How can a binder grip a patch that offers mostly grease and few polar groups to steer by? This site on a DUF4188 domain-containing protein from Brevibacterium sets a helical stretch of largely nonpolar side chains beside strands and a loop bearing aromatic rings. The binder is a nanobody.

Target sequence: MRSNDFSQAPPQARGEVFFLGANRYRNPLAMVGQLRRWPRVAKGLKASAGYLWHRSYYEFPDRIGLMVAFATYDDLLAYARTPEHREIMKWLVGGGKDSPARGGFIRILTAEEWGYTNGEYRAEDGRLGMIDEFTKLSSE

Starting nanobody: QVQLQESGGGLVQAGGSLRLSCVASGRTSSNDLMVWFRQAPGKERKFVAAINVDGTLYAESVKGRFTISRDNAKNTVHLQMNSLKPEDTAVYYCHSFQFEDMDDYWGKGTQVTVSS

Predicted starting complex, target first:
């Protein structure tokens, strides 16, 4: 079913914007030396306005990635300007021989207005009609 | 929640060996990074060794002397310490870093004392 109302969906599906980033540390020991910062980052994220969900991942031996969902783009920007976030950016992005970071990326992704669900909504519930004909997502 | 319990510490003469164990209970994942740190009196905790499903890491000061290993069936990580030196004297801590939500957990530590 197509829907533009995901207010009843899991947190990661309710966001307007997604942060997707990863960093490769200079070496694995630099990565281990920075591990203790990440629980503080998670606490700051959870306390920020519009935070909905996060997950991180690890690619052995020296890459850590982070995914975060925010309710709005403005919420993401507000978090990006916090002192806590700026402190982390100073040692991650500063460059030079003393930086623990070797390289990485940040992508910001926004949700399309419409999505699809096979979850809580059913045609018999009267909330959404069944899609009788597939609607193309792009013009041709 | 995760609980970590270290064991196997003690007093040993220089050149001797000890085997530390860390048993994890609660919610765990094979992708968690299991780490040994150590802390000498009056000093900061320092990295010793780490293991996850993909491999192992060692501090330069212990390479060739220490071996980290893992028994997935028992949810246990071991640190085999050979050719021990007085500077290895420390409290050894087990640490779990869980990447799902960037949480970490610490054991209470086990004392290793290496006499000259």

Nothing here is measured in a lab: the structures are predicted, and each effect is judged by a computed interface score. Numbering is sequential along each chain, not by an antibody scheme, and residues are the binder's unless marked as the target's.

## Trial 1

What does T56→A + D104→G do to the starting design?

Predicted affinity rises, making this the current lead. In CDR2, position 56 grazes target F60 either way, while in CDR3, G104 gives up the aspartate's contact with target P39 and only brushes target L35. The pose shifts, perhaps helped by glycine's flexibility. L33 gains target Y58 and F60, and F37 gains target P28, whereas F47 leaves target L29 and V32, and L57 leaves target P28.

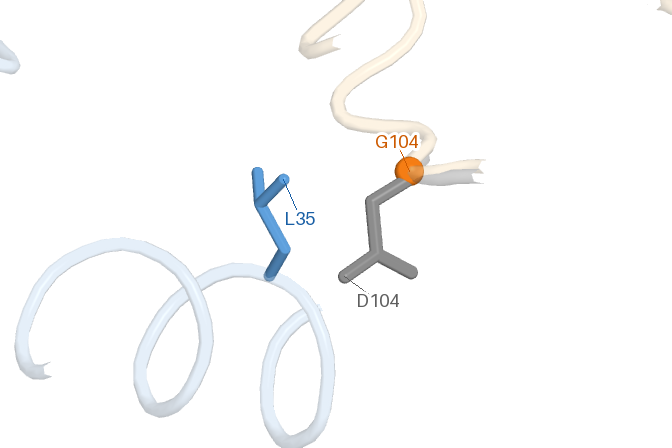
D104→G near target L35, with the old binder overlaid on the new pose: old side chain gray, new orange, target blue. Throughout, dashed lines are the polar contacts of just the one model drawn; the text goes by what most predictions agree on, which may be fewer bonds.

## Trial 2

How does N31→T + D32→E + L57→V fare?

It ranks higher and becomes the current lead. In CDR1, E32 reaches target Y58, plausibly through its extra methylene, where aspartate had no steady partner. V57 settles against target F60 and P61, which leucine only skimmed, and F99 picks up target M31. Position 31 makes no lasting contact either way. No single edit can take the credit.

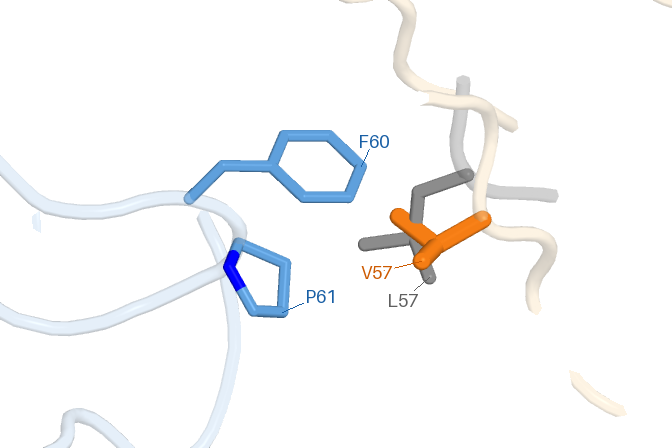
L57→V beside target F60 and P61.

## Trial 3

What follows from E32→S + L33→Y + F97→Y?

Predicted affinity falls sharply, and the variant cannot be placed reliably. In the current lead, E32 meets target Y58, L33 spans target Y58 and F60, and F97 covers target M31, V32 and L35. Hydroxyl groups may suit these nonpolar contacts poorly.

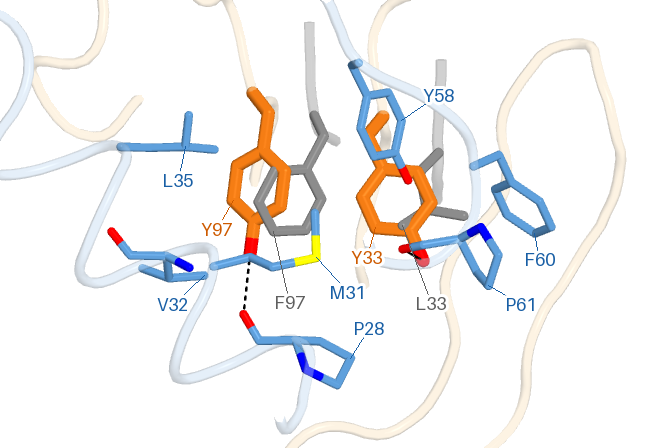
F97→Y + L33→Y near target M31, V32, L35, Y58 and F60.

## Trial 4

Where does L33→G + N52→F + F97→L rank?

It ranks far lower, with no trustworthy pose. Shrinking L33 and F97 probably strips packing from the target's aromatic rings and helix, while a ring replacing N52 may crowd target F60.

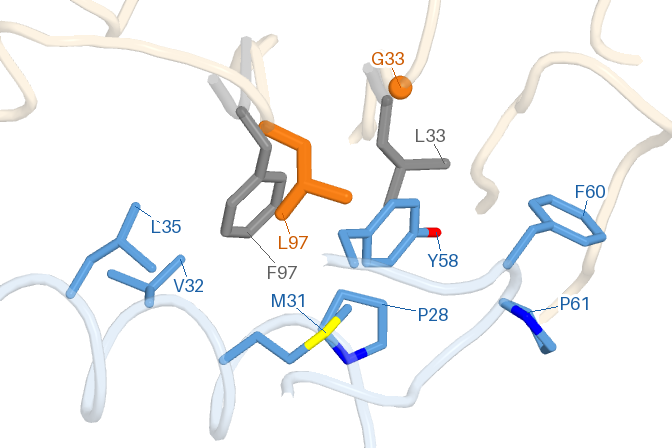
F97→L + L33→G overlaid on the earlier pose, near target V32, L35, Y58 and F60.

## Trial 5

Does A56→E + F97→Y help or hurt?

The pair is predicted to be highly damaging. Position 56 still only grazes target F60. Y97 keeps the helix contacts and adds a hydrogen bond to the backbone of target P28, but H95 loses target V32, and F99 loses target M31 and its backbone hydrogen bond to target S56. The new bond apparently fails to repay these losses.

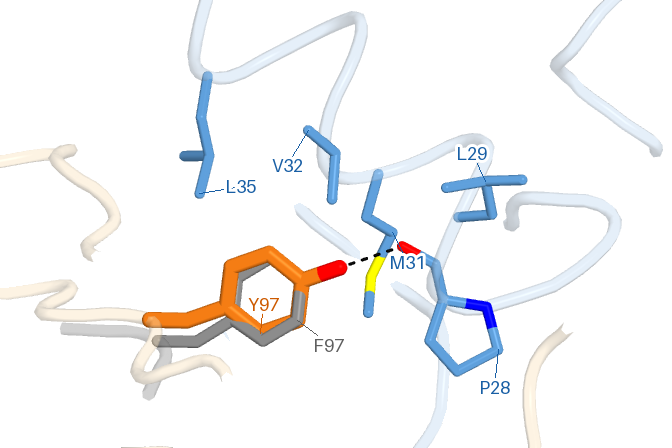
F97→Y among target P28, L29, M31, V32 and L35.

## Trial 6

What is the effect of L33→K + G55→R + F97→Y?

The variant is far inferior by the score, and its placement is uncertain. K33 puts charge where leucine lay against target Y58 and F60, R55 adds bulk where glycine skimmed target F60, and Y97 again alters the helix-facing ring. Any could contribute.

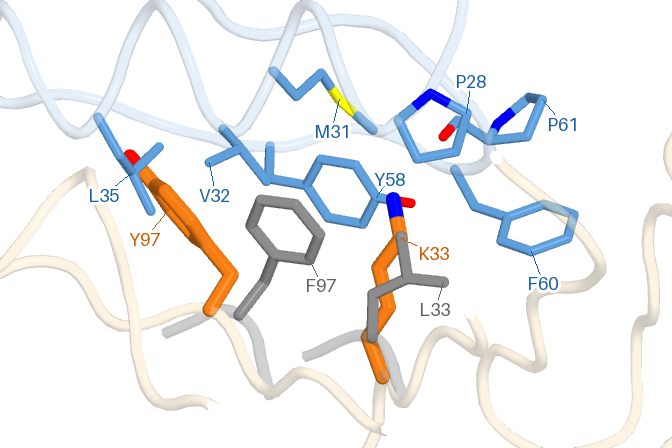
F97→Y + L33→K overlaid on the earlier pose, near target V32, L35, Y58 and F60.

## Trial 7

How does N52→F + G55→M + M102→V compare with the current lead?

It ranks much lower and yields no dependable pose. M102 had nestled among target L35, W38, S56 and I64, a reach that short, branched valine probably lacks. The other edits enlarge residues beside target F60.

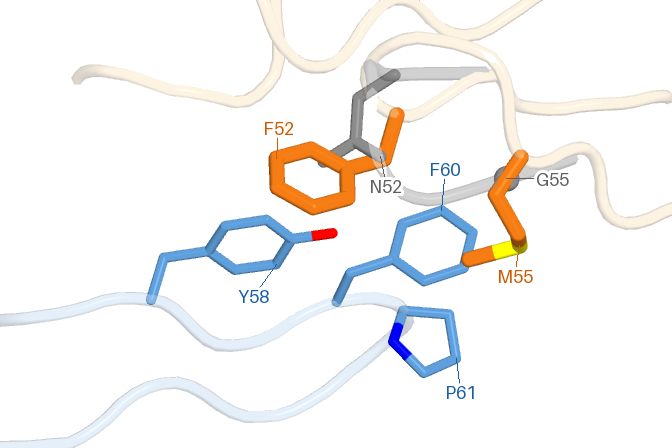
N52→F + G55→M overlaid on the earlier pose, near target Y58, F60 and P61.

## Trial 8

What happens with E32→D + G104→D?

Predicted affinity falls steeply. D32 loses target Y58, as does L33, while F37 loses target V32 and M102 loses target I64. Where glycine brushed target L35, D104 forms a salt bridge with target R36, which seems a poor exchange for so much packing.

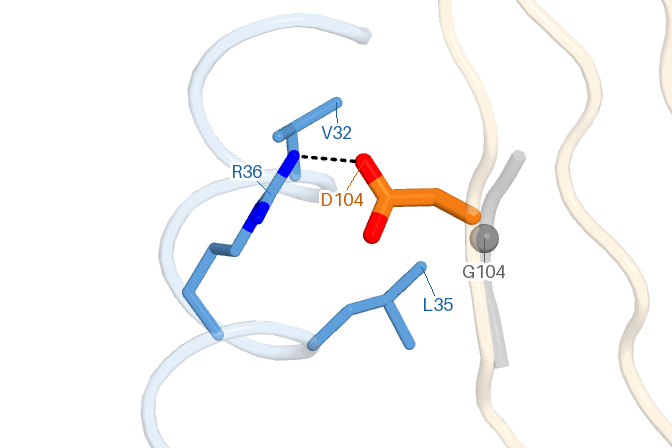
G104→D near target V32, L35 and R36.

## Trial 9

What comes of D54→F + F99→Y?

The pair is predicted to be strongly deleterious, leaving the pose unresolved. F99 had fitted among target M31, L35, Y58 and I64, where a hydroxyl may be costly to bury. Replacing D54, which rested on target F60, could also matter.

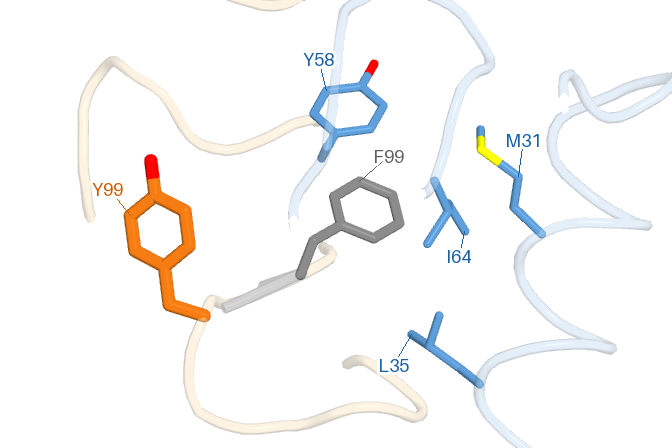
F99→Y overlaid on the earlier pose, among target M31, L35, Y58 and I64.

## Trial 10

Which way does G55→E + V57→T + D103→G move the design?

It ranks far lower. E55 makes fuller contact with target F60, but D54 loses that ring, and the more polar T57 keeps it while losing target P61. Position 103 still skims target L35, yet F99 loses target M31 and L35, suggesting that CDR3 sits less snugly.

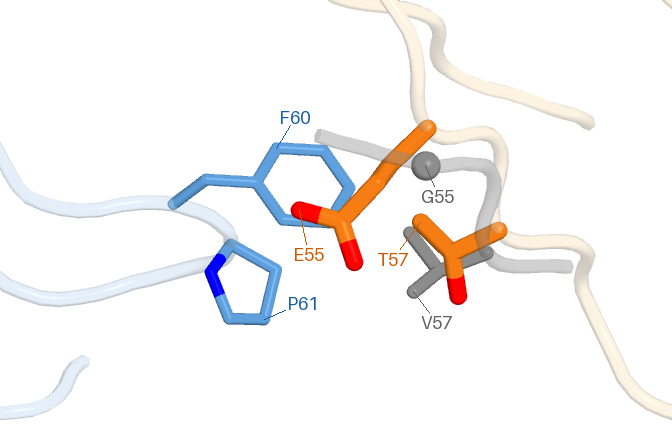
V57→T + G55→E beside target F60 and P61.

## Trial 11

How does the design respond to V35→N + D54→I?

Predicted affinity falls a long way, and no reliable pose emerges. V35 had touched target P28, whose nonpolar ring may suit an amide poorly. Branched isoleucine may also fit differently from D54 against target F60.

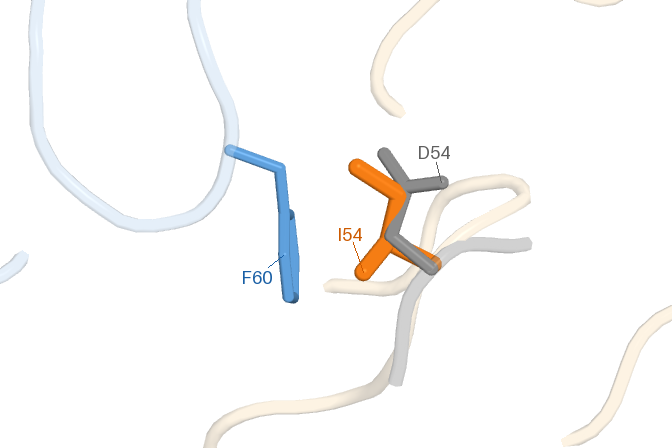
D54→I beside target F60.

## Trial 12

What does F99→W + D103→E bring?

It is predicted to be severely damaging, with the placement left in doubt. Tryptophan may be too large for the space among target M31, L35, Y58 and I64. D103 only brushed target L35, though its edit cannot be ruled out.

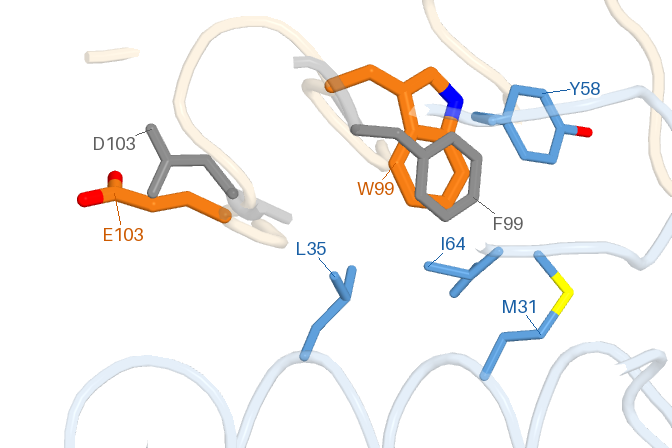
F99→W + D103→E near target M31, L35, Y58 and I64.

## Trial 13

Where does L33→V + G55→S land?

It is greatly inferior by the score and lacks a credible pose. Valine may be too short to span target Y58 and F60 as leucine did, and serine may restrict the CDR2 turn beside target F60.

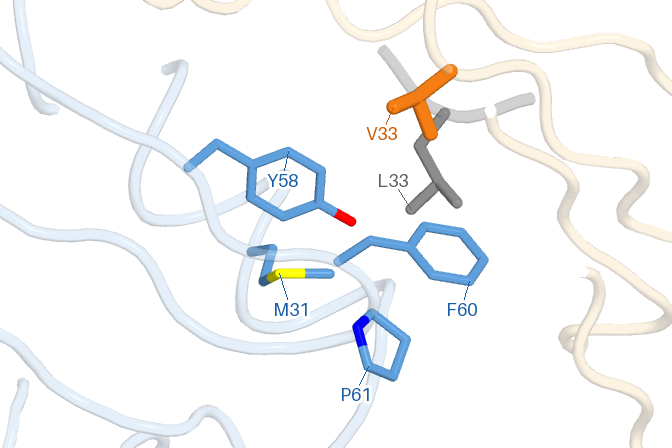
L33→V near target M31, Y58, F60 and P61.

## Trial 14

What results from D54→S + G55→A?

The design ranks much lower, and its pose is uncertain. D54 lay against target F60 and G55 hardly reached it. These modest contacts do not explain so large a drop; altered loop shape is one possibility.

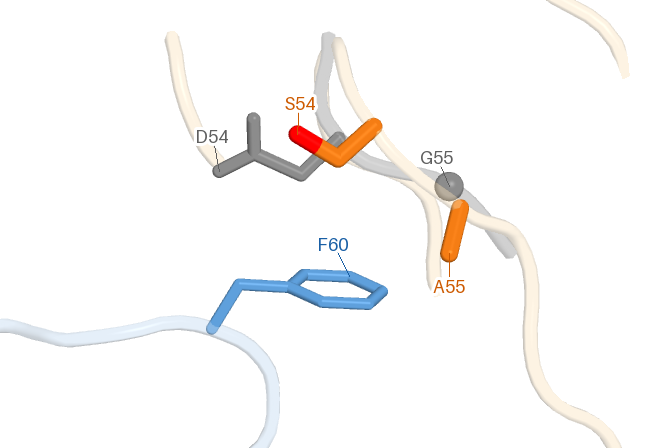
D54→S + G55→A overlaid on the earlier pose, beside target F60.

## Trial 15

How does L33→R + A56→E + G104→D perform?

It is predicted to be highly deleterious, with no convincing placement. Charges replace both the leucine on target Y58 and F60 and the small residues skirting target F60 and L35, plausibly a poor match for these uncharged partners.

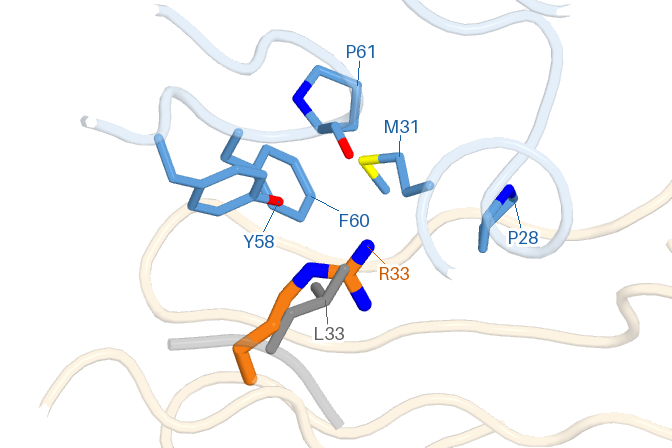
L33→R overlaid on the earlier pose, near target M31, Y58 and F60.

## Trial 16

What does V35→T + V57→I do?

The pair is predicted to be neutral and is not carried forward. I57 retains valine's contacts with target F60 and P61. T35 loosens the contact with target P28, F99 loses target M31, and M102 loses target L35. Similar side-chain shapes may preserve enough of the fit.

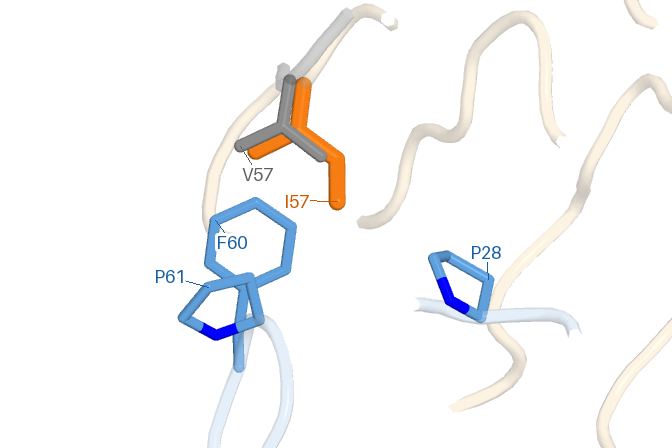
V57→I near target P28, F60 and P61.

## Trial 17

Does L33→R + M102→F change the ranking?

The variant ranks far lower and cannot be positioned with confidence. Arginine again replaces the leucine on target Y58 and F60, and a rigid ring may not follow methionine's path among target L35, W38, S56 and I64.

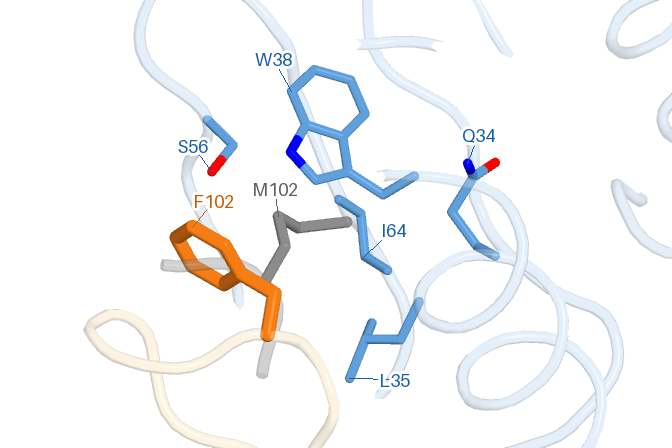
M102→F overlaid on the earlier pose, near target L35, W38, S56 and I64.

## Trial 18

How does E32→D + L33→M + F99→H turn out?

Predicted affinity falls heavily, and the pose is unclear. All three original residues touched target Y58. Aspartate shortens the reach, methionine changes the shape, and histidine brings polarity to a nonpolar spot, so each is a plausible cause.

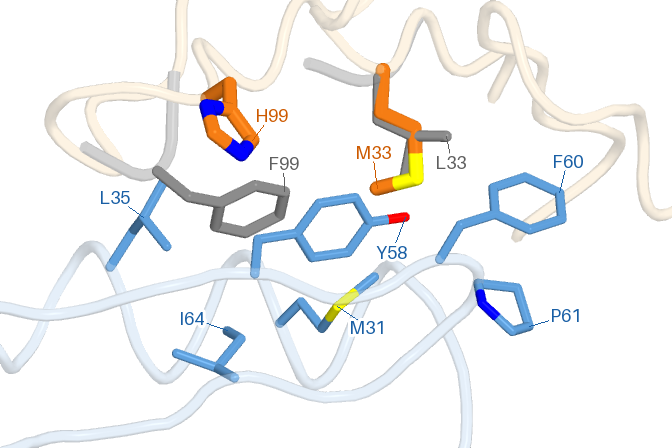
F99→H + L33→M overlaid on the earlier pose, near target M31, L35, Y58, F60 and I64.

## What this target wants

The best design comes from trial 2 and carries N31→T + D32→E + T56→A + L57→V + D104→G. It ranks far above the start, with a moderately confident predicted interface.

Final sequence: QVQLQESGGGLVQAGGSLRLSCVASGRTSSTELMVWFRQAPGKERKFVAAINVDGAVYAESVKGRFTISRDNAKNTVHLQMNSLKPEDTAVYYCHSFQFEDMDGYWGKGTQVTVSS

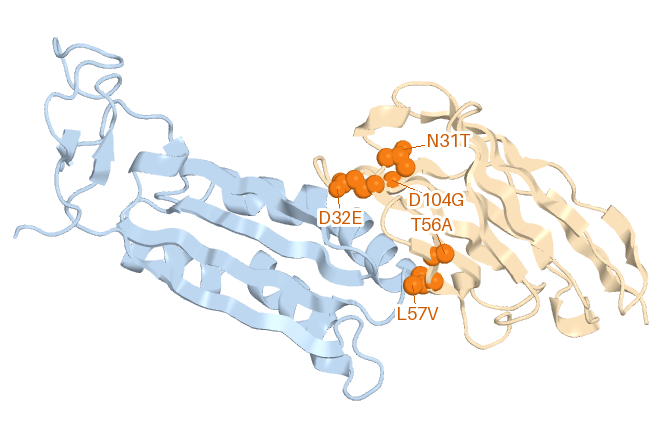
The final complex, with the target pale blue, the binder pale orange and side chains that differ from the start as orange spheres.

The predictions favor closely fitted nonpolar packing, although edits always come in groups, so each position's preference is an inference. In CDR3, they favor phenylalanine at 97 on the target helix, phenylalanine at 99 between helix and strands with a backbone hydrogen bond to target S56, and flexible methionine at 102 beside target W38. V35, F37, F47, H95 and W106 extend the cover around target P28 and V32.

Along target Y58, F60 and P61, they favor glutamate's reach at 32, leucine at 33, and valine or isoleucine at 57, with N52, D54 and G55 left intact and small residues at 56 and 104. They disfavor combinations that add polarity or change size at 97 and 99, replace L33 or M102, or trade packing for a lone hydrogen bond or salt bridge.